# Designing a minibinder against the helices and loop of SsaO

A site made of both helix and loop poses two chemical problems at once: its nonpolar side chains need shielding from water, while any backbone groups covered along the way need new hydrogen-bond partners. The Salmonella secretion system apparatus protein SsaO presents such a site, approached here with a 65-residue minibinder.

Target sequence: METLLEIIARREKQLRGKLTVLDQQQQAIITEQQICQTRALAVSTRLKELMGWQGTLSCHLLLDKKQQMAGLFTQAQSFLTQRQQLENQYQQLVSRRSELQKNFNALMKKKEKITMVLSDAYYQS

Starting binder: MIAEFLRNLLSWLRRASAPPSSREPLEEAKRAVERALEEGSDEARIRAFLSFLSAPFTGPFEFSR

The predicted pose of the binder on its target:
């Protein structure tokens, strides 16, 4: 038969493991957000370069520039959407971590009470 | 990023000299971008950019410094 302290120790190890995995997941999302931001800025830079052209533009060349701008603008919109999705995922992980931390703190209080009870029983025997 | 992009587009279009057949479409595109920047919504800015893309330009444009 497993003792109460052994059960609590197993739960503690499980919660510590879950908190570590969540920390790793949060870091992975932060990295993805940074990559997304860098790519969006690169696209914005390319759009700005296309608009720096000087001189005569024929109708065909202007249409070609419009098509390149359209493609880059679509990519930039896609990265902005992805950024919002990543922020939502991050906030979900923040909420889950807060719940696990609360559960961990409650378990530690229970562990402390049981340890005190067992200590008192030992000295009164 | 969208507002900065439209400000750059407006600056570039203001340097343009269009042939007579494209002068009115160019002015309308510039006005649409100006209105979208004043409104401040991303939806208006996207519509202004799409309007610029679909504008029926003909003949050569000259872009100054």
């Amino acid at each position: 038969m497993e003792t109460l302290l052994e059960i609590i120790a197993r739960r503690e190890k499980q919660l510590r493991g879950k908190l570590t995995v969540l920390d790793q997941q949060q870091q992975a999302i932060i990295t993805e957000q940074q990559i997304c931001q860098t790519r969006a800025l690169a696209v914005s830079t390319r759009l700005k370069e296309l608009m720096g052209w000087q001189g005569t533009l024929s109708c065909h060349l202007l249409l070609d520039k419009k098509q390149q701008m359209a493609g880059l603008f679509t990519q930039a919109q896609s990265f902005l959407t992805q950024r919002q999705q990543l922020e939502n995922q991050y906030q979900q992980l923040v909420s889950r971590r807060s719940e696990l931390q609360k559960n961990f703190n409650a378990l530690m209080k229970k562990k402390e009470k049981i340890t005190m009870v067992l200590s008192d029983a030992y000295y009164q025997s | 990023m969208i507002a900065e992009f439209l400000r750059n587009l407006l600056s570039w279009l203001r340097r343009a000299s269009a042939p007579p057949s494209s002068r009115e479409p160019l002015e309308e595109a510039k006005r649409a971008v100006e209105r979208a920047l004043e409104e401040g919504s991303d939806e208006a800015r996207i519509r202004a950019f799409l309007s610029f893309l679909s504008a029926p330009f003909t003949g050569p444009f000259e872009f100054s410094r």

At the start, binder helices 1 and 3 lie against the target's helices, and the binder's C-terminal loop follows the target loop from W53 to S58. Each design mutates the parent, the best binder so far. All structures and outcomes are computed predictions, not laboratory measurements. Residues belong to the binder unless assigned to the target.

## The helical face and its adjoining loop

Design 1, E4->R/R15->Q/L53->I/F63->A, is predicted to bind far worse. In the parent, R15 hydrogen-bonds to the backbone of target M51, L53 rests on target K66 and A70, and F63 covers target L57. The mutant cannot be placed reliably, and no single mutation can be blamed.

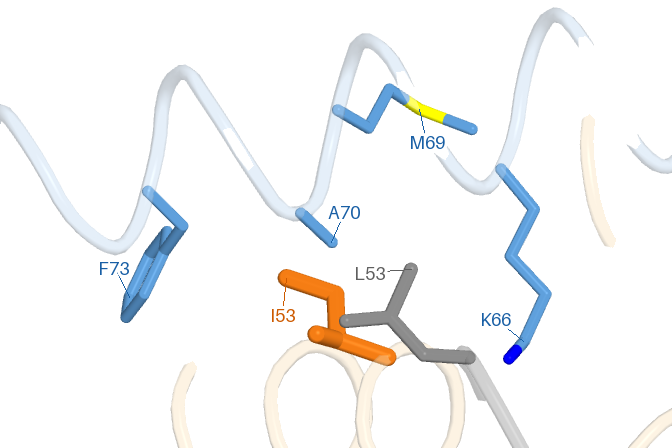
L53->I beside target K66, M69, A70 and F73, with the old side chain gray, the new one orange and target residues blue. These views use one predicted model apiece and draw its polar contacts as dashes; the discussion ignores those that don't recur across predictions.

With M1->H/I46->S/F52->Q/R65->N in design 2, predicted affinity falls steeply. Polar groups replace nonpolar ones at M1, on target A40, A76 and L80, at I46, on target F73, and at F52, on target K66 and M69. Lost hydrophobic burial is a plausible cause, though no dependable complex emerges.

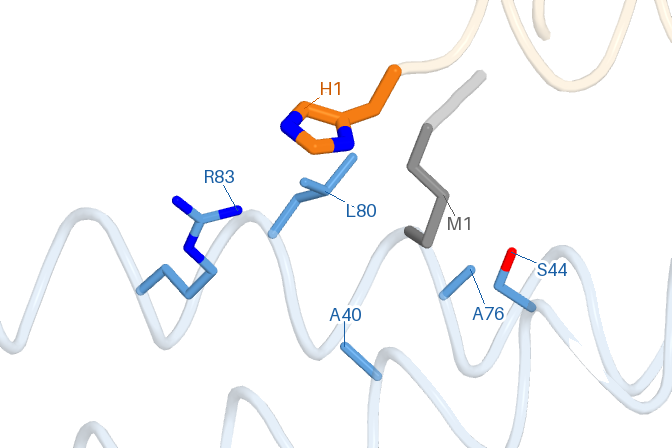
M1->H near target A40, S44, A76 and L80.

Design 3 carries W12->F/V57's precursor F57->V/P60->N/F61->W and is predicted to bind better, becoming the parent. F12 gives up tryptophan's hydrogen bonds to the target backbone but stays on target M51 and M69. V57 additionally reaches target C59, N60 settles against target T56, and W61 preserves the contacts of F61. New hydrogen bonds join G59 to the backbone of target C59, and R15 to that of target W53. A better-seated loop may explain the gain, which belongs to the mutations jointly.

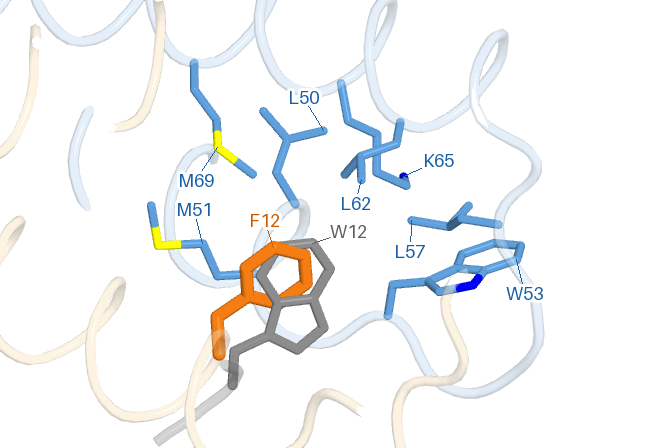
W12->F among target M51, W53, L57 and M69.

For design 4, R15->A/F49->R/L53->K/E62->H, the predicted effect is strongly negative, with no trustworthy binding mode. Alanine cannot reproduce the hydrogen bonds of R15, and the glutamate bonded to target T56 is gone. Positive charges also replace F49, on target M51, M69 and F73, and L53, beside target K66, where burial and repulsion would probably penalize them.

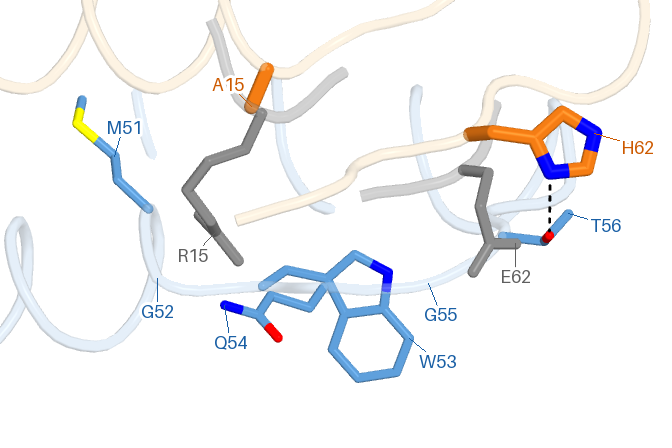
E62->H and R15->A along target M51 to T56.

M1->F/E4->D/L9->M/F12->L, design 5, is predicted to be very damaging. Although F1 adds target L80, M9 only grazes target M51, and L12 leaves target M51 and M69 for target W53. Poorer coverage of these methionines may contribute, as may the loss of the G59 backbone bond.

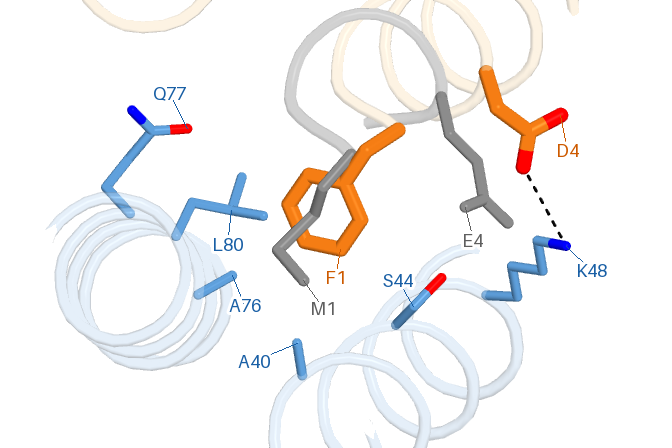
M1->F and E4->D with target A40, S44, K48, A76 and L80.

## The C-terminal loop and neighbouring helix contacts

Predicted affinity drops sharply in design 6, E4->H/N8->Y/W61->L/F63->S. E4 and N8 are peripheral in the parent, whereas W61 lies on target L62 and F63 on target W53 and L57. Removing both rings is the likelier cause, but the modelled arrangement is too uncertain to tell.

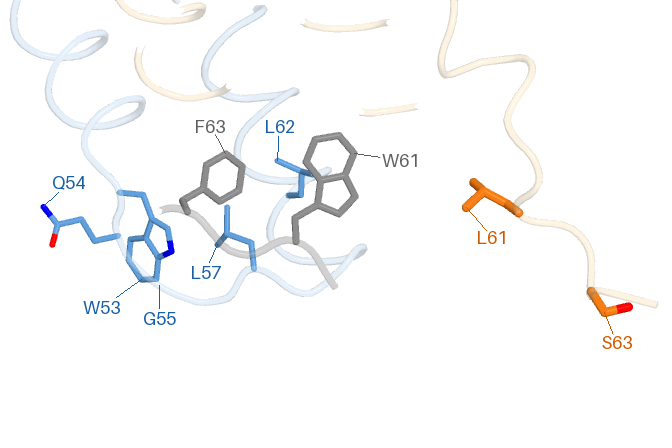
F63->S and W61->L overlaid on the parent's pose, near target W53, L57 and L62.

Design 7 isolates F63->S, which alone is predicted to bind much worse. Serine keeps the backbone pairing with target G55 and even adds a hydrogen bond to the backbone of target W53, but the ring's packing against target W53 and L57 disappears. The added polar contact apparently cannot repay the lost burial.

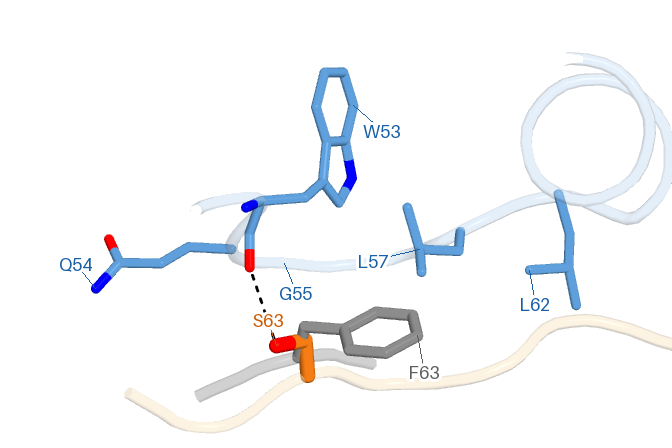
F63->S beside target W53, Q54, G55 and L57.

The predicted effect of F49->V/L53->A/V57->F/W61->L, design 8, is negative. V49 retains target F73 but no longer reaches target M51 or M69, while A53 trades packing on target K66 and A70 for a backbone hydrogen bond. F57 loses target C59, and L61 keeps the contacts of W61. The smaller helix 3 side chains probably leave the interface underfilled.

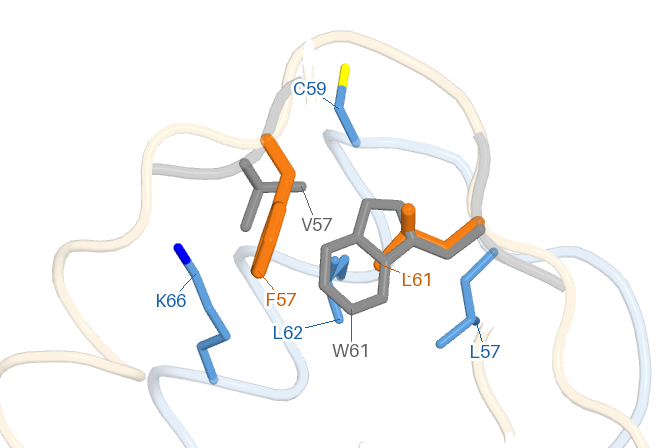
W61->L and V57->F against target L57, C59, L62 and K66.

Design 9, M1->Q/F12->I/I46->V/R65->I, is predicted to be tolerated, with no real change, so the parent stays. I12 meets target M51 and W53, and V46 still touches target F73. Q1 and I65 largely disengage, suggesting that the terminal contacts are dispensable, although new packing by N8 and F63 may compensate.

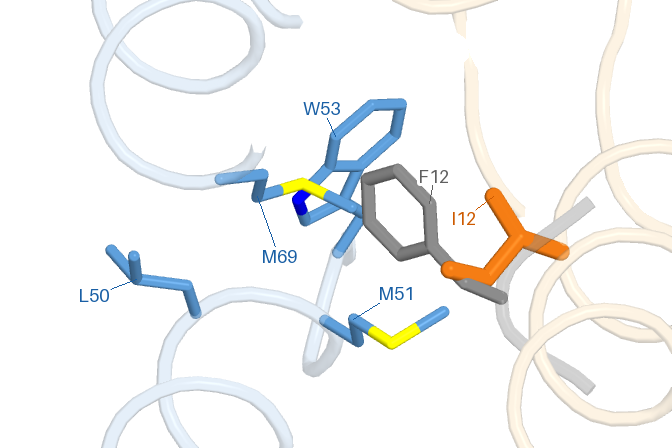
F12->I amid target L50, M51, W53 and M69.

With W61->Q alone, design 10 is predicted to bind worse. Position 61 loses both its packing on target L62 and its backbone pairing with target L57, and the binder shifts. Phenylalanine, tryptophan and leucine have each supported that pairing, so a nonpolar side chain seems to hold the backbone in register.

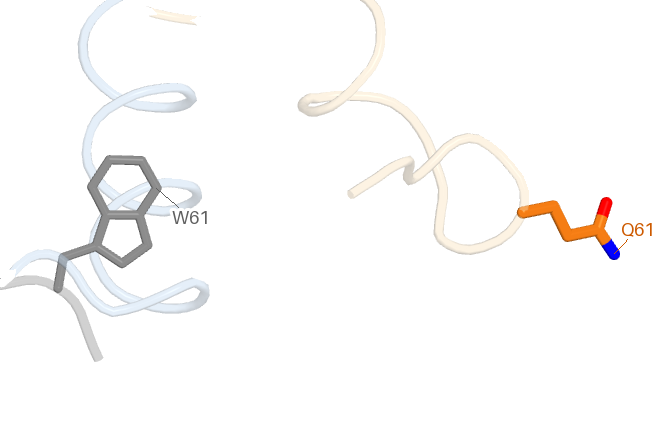
W61->Q, with the old binder overlaid on the new pose and no target residue near enough to draw.

Design 11 combines F12->I/F52->Q/N60->K/R65->L, and predicted affinity falls greatly, leaving no credible pose. Since design 9 accommodates I12 and a nonpolar residue 65, suspicion falls on the replacement of F52, which lies along target K66, or of N60, next to target T56. Neither is tested alone.

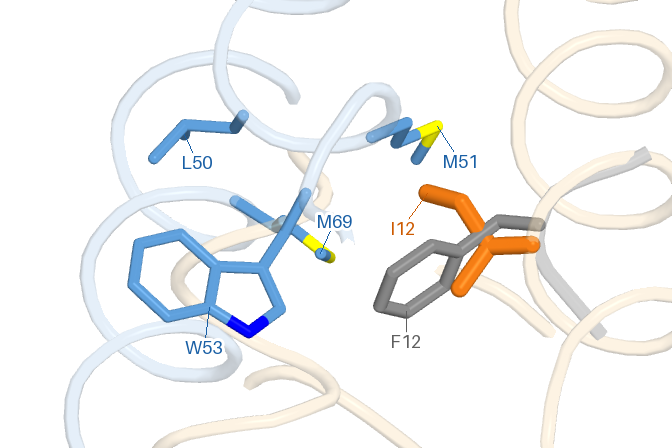
F12->I superimposed on the parent's pose, with target L50, M51, W53 and M69.

## Helix 1 and the surface around target M51

N8->D, design 12, leaves predicted affinity essentially unchanged and is not kept. Either side chain merely brushes target K48 and M51, so the new carboxylate appears to gain little from the nearby lysine.

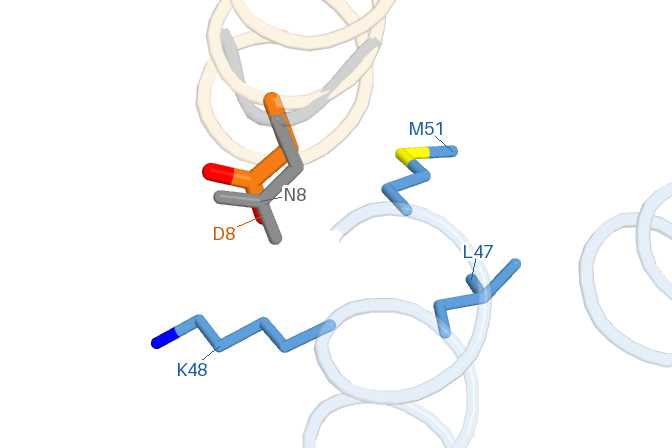
N8->D near target L47, K48 and M51.

In design 13, R15->F is predicted to be severely damaging. Arginine donates hydrogen bonds to the backbone of target M51 and W53, where the helix gives way to the loop. Phenylalanine has no side-chain donor and finds no lasting contact. G59 and E62 also lose bonds to the target backbone, suggesting that R15 helps seat the binder's loop.

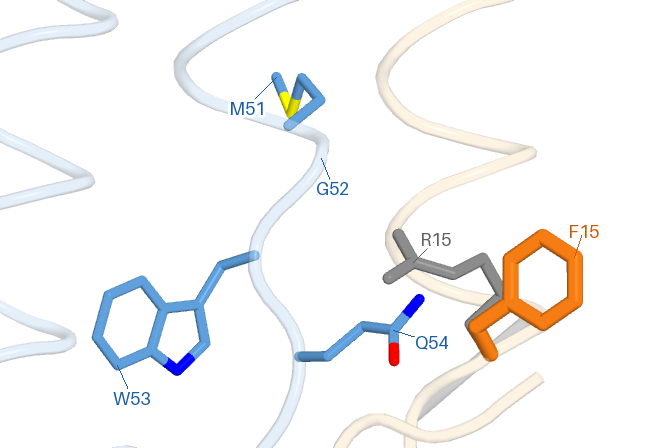
R15->F opposite target M51, G52, W53 and Q54.

Design 14, F12->H, has a large negative predicted effect. F12 sits against target M51 and M69, whereas the histidine variant has no well-defined placement. A smaller, polar ring is presumably a poor partner for these methionines.

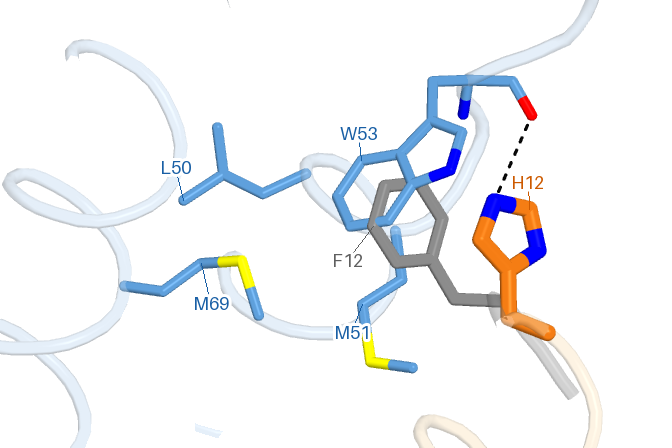
F12->H with target L50, M51, W53 and M69.

F12->Y, in design 15, is predicted to bind worse. Tyrosine keeps target M51, loses target M69 and hydrogen-bonds to the backbone of target W53, while R15 loses its own bond there. The two may compete, a reading consistent with R15 gaining that bond when W12 is replaced in design 3.

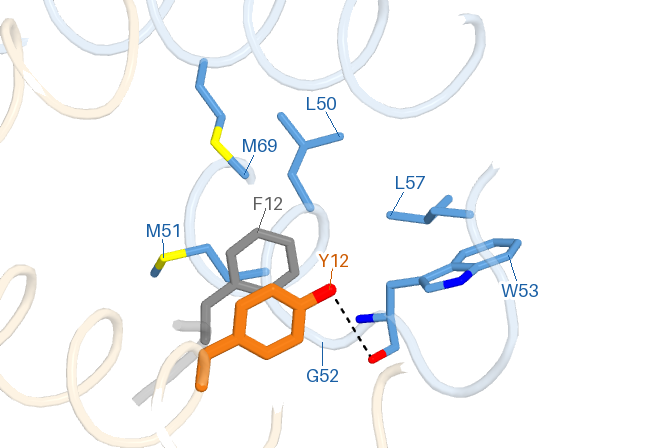
F12->Y among target M51, G52, W53 and M69.

## The start of helix 1 and the target's helices

Predicted affinity rises with F5->I, and design 16 becomes the parent. F5 spans target S44, L47, F73 and A76, whereas I5 touches only target L47 and F73, and N8 now rests against target K48. The compact side chain may let helix 1 settle more comfortably, but the contacts alone do not explain the gain.

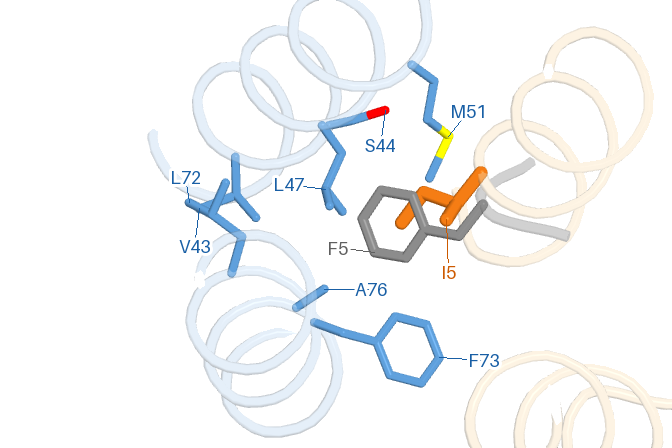
F5->I facing target S44, L47, F73 and A76.

Design 17 applies N8->D to this new parent, and the predicted effect is neutral. D8 contacts target M51 as well as target K48, while F49 loses target M51. The charge again offers no evident advantage, and N8 is retained.

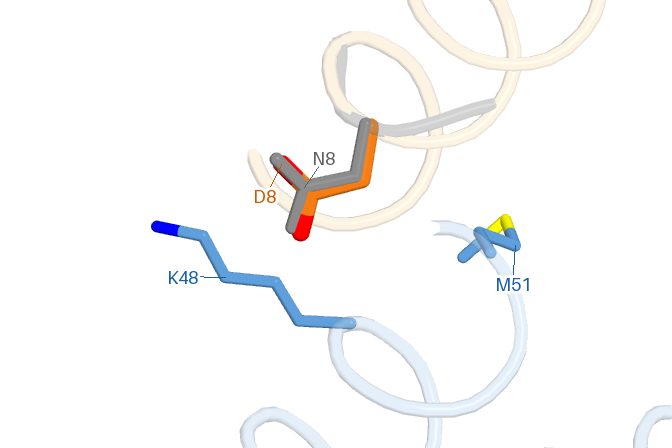
N8->D beside target K48 and M51.

Design 18, I2->W/F12->R/R15->M/T58->M, is predicted to bind far worse. W2 spreads over target L47, F73 and A76, but I5 loses target F73, and neither M15 nor M58 holds a contact. R12 takes over the hydrogen bonds of R15 without replacing the ring on target M51 and M69. Those bonds seem insufficient without the adjacent nonpolar packing.

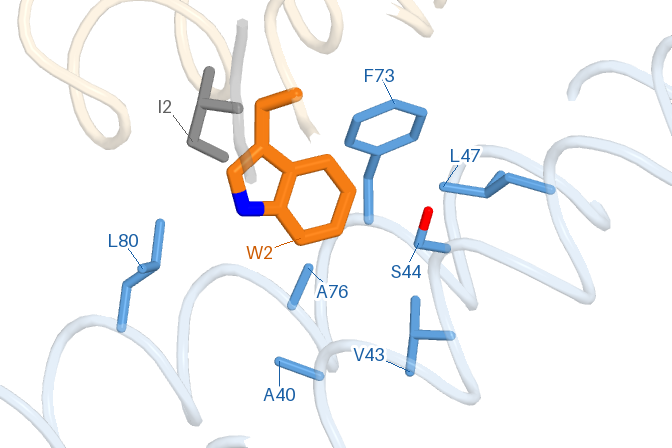
I2->W near target L47, F73, A76 and L80.

## What the SsaO site asks of a binder

The best binder is design 16, which carries F5->I/W12->F/F57->V/P60->N/F61->W and is predicted to bind far better than the start.

Final binder: MIAEILRNLLSFLRRASAPPSSREPLEEAKRAVERALEEGSDEARIRAFLSFLSAPVTGNWEFSR

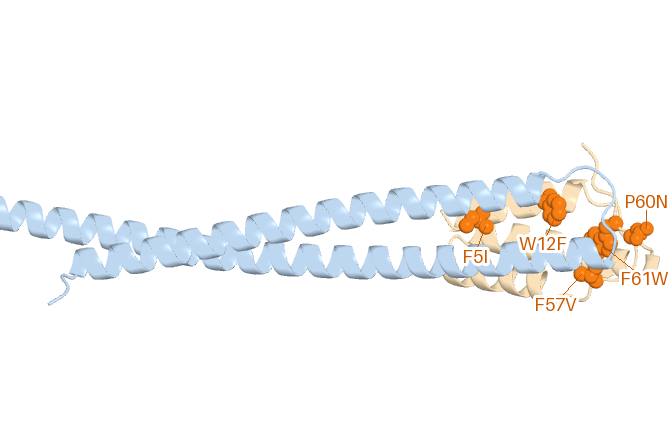
The final complex, with the target pale blue, the binder pale orange and side chains changed from the start as orange spheres.

On the helical face, the predictions favor nonpolar side chains fitted to target L47, M51, M69 and F73. Isoleucine is preferred to phenylalanine at position 5, and phenylalanine to tyrosine or histidine at position 12. Bulky F49, F52 and L53 also appear useful, though that evidence comes only from combined mutations.

Along the target loop, they favor R15 as a hydrogen-bond donor and backbone pairing through G59, W61 and F63, with large nonpolar side chains at 61 and 63. Position 8 accepts asparagine or aspartate, and the chain ends look permissive. The changes to avoid are polar side chains at 12, 61 or 63, loss of the donor at 15, and probably smaller or charged residues at 49 and 53.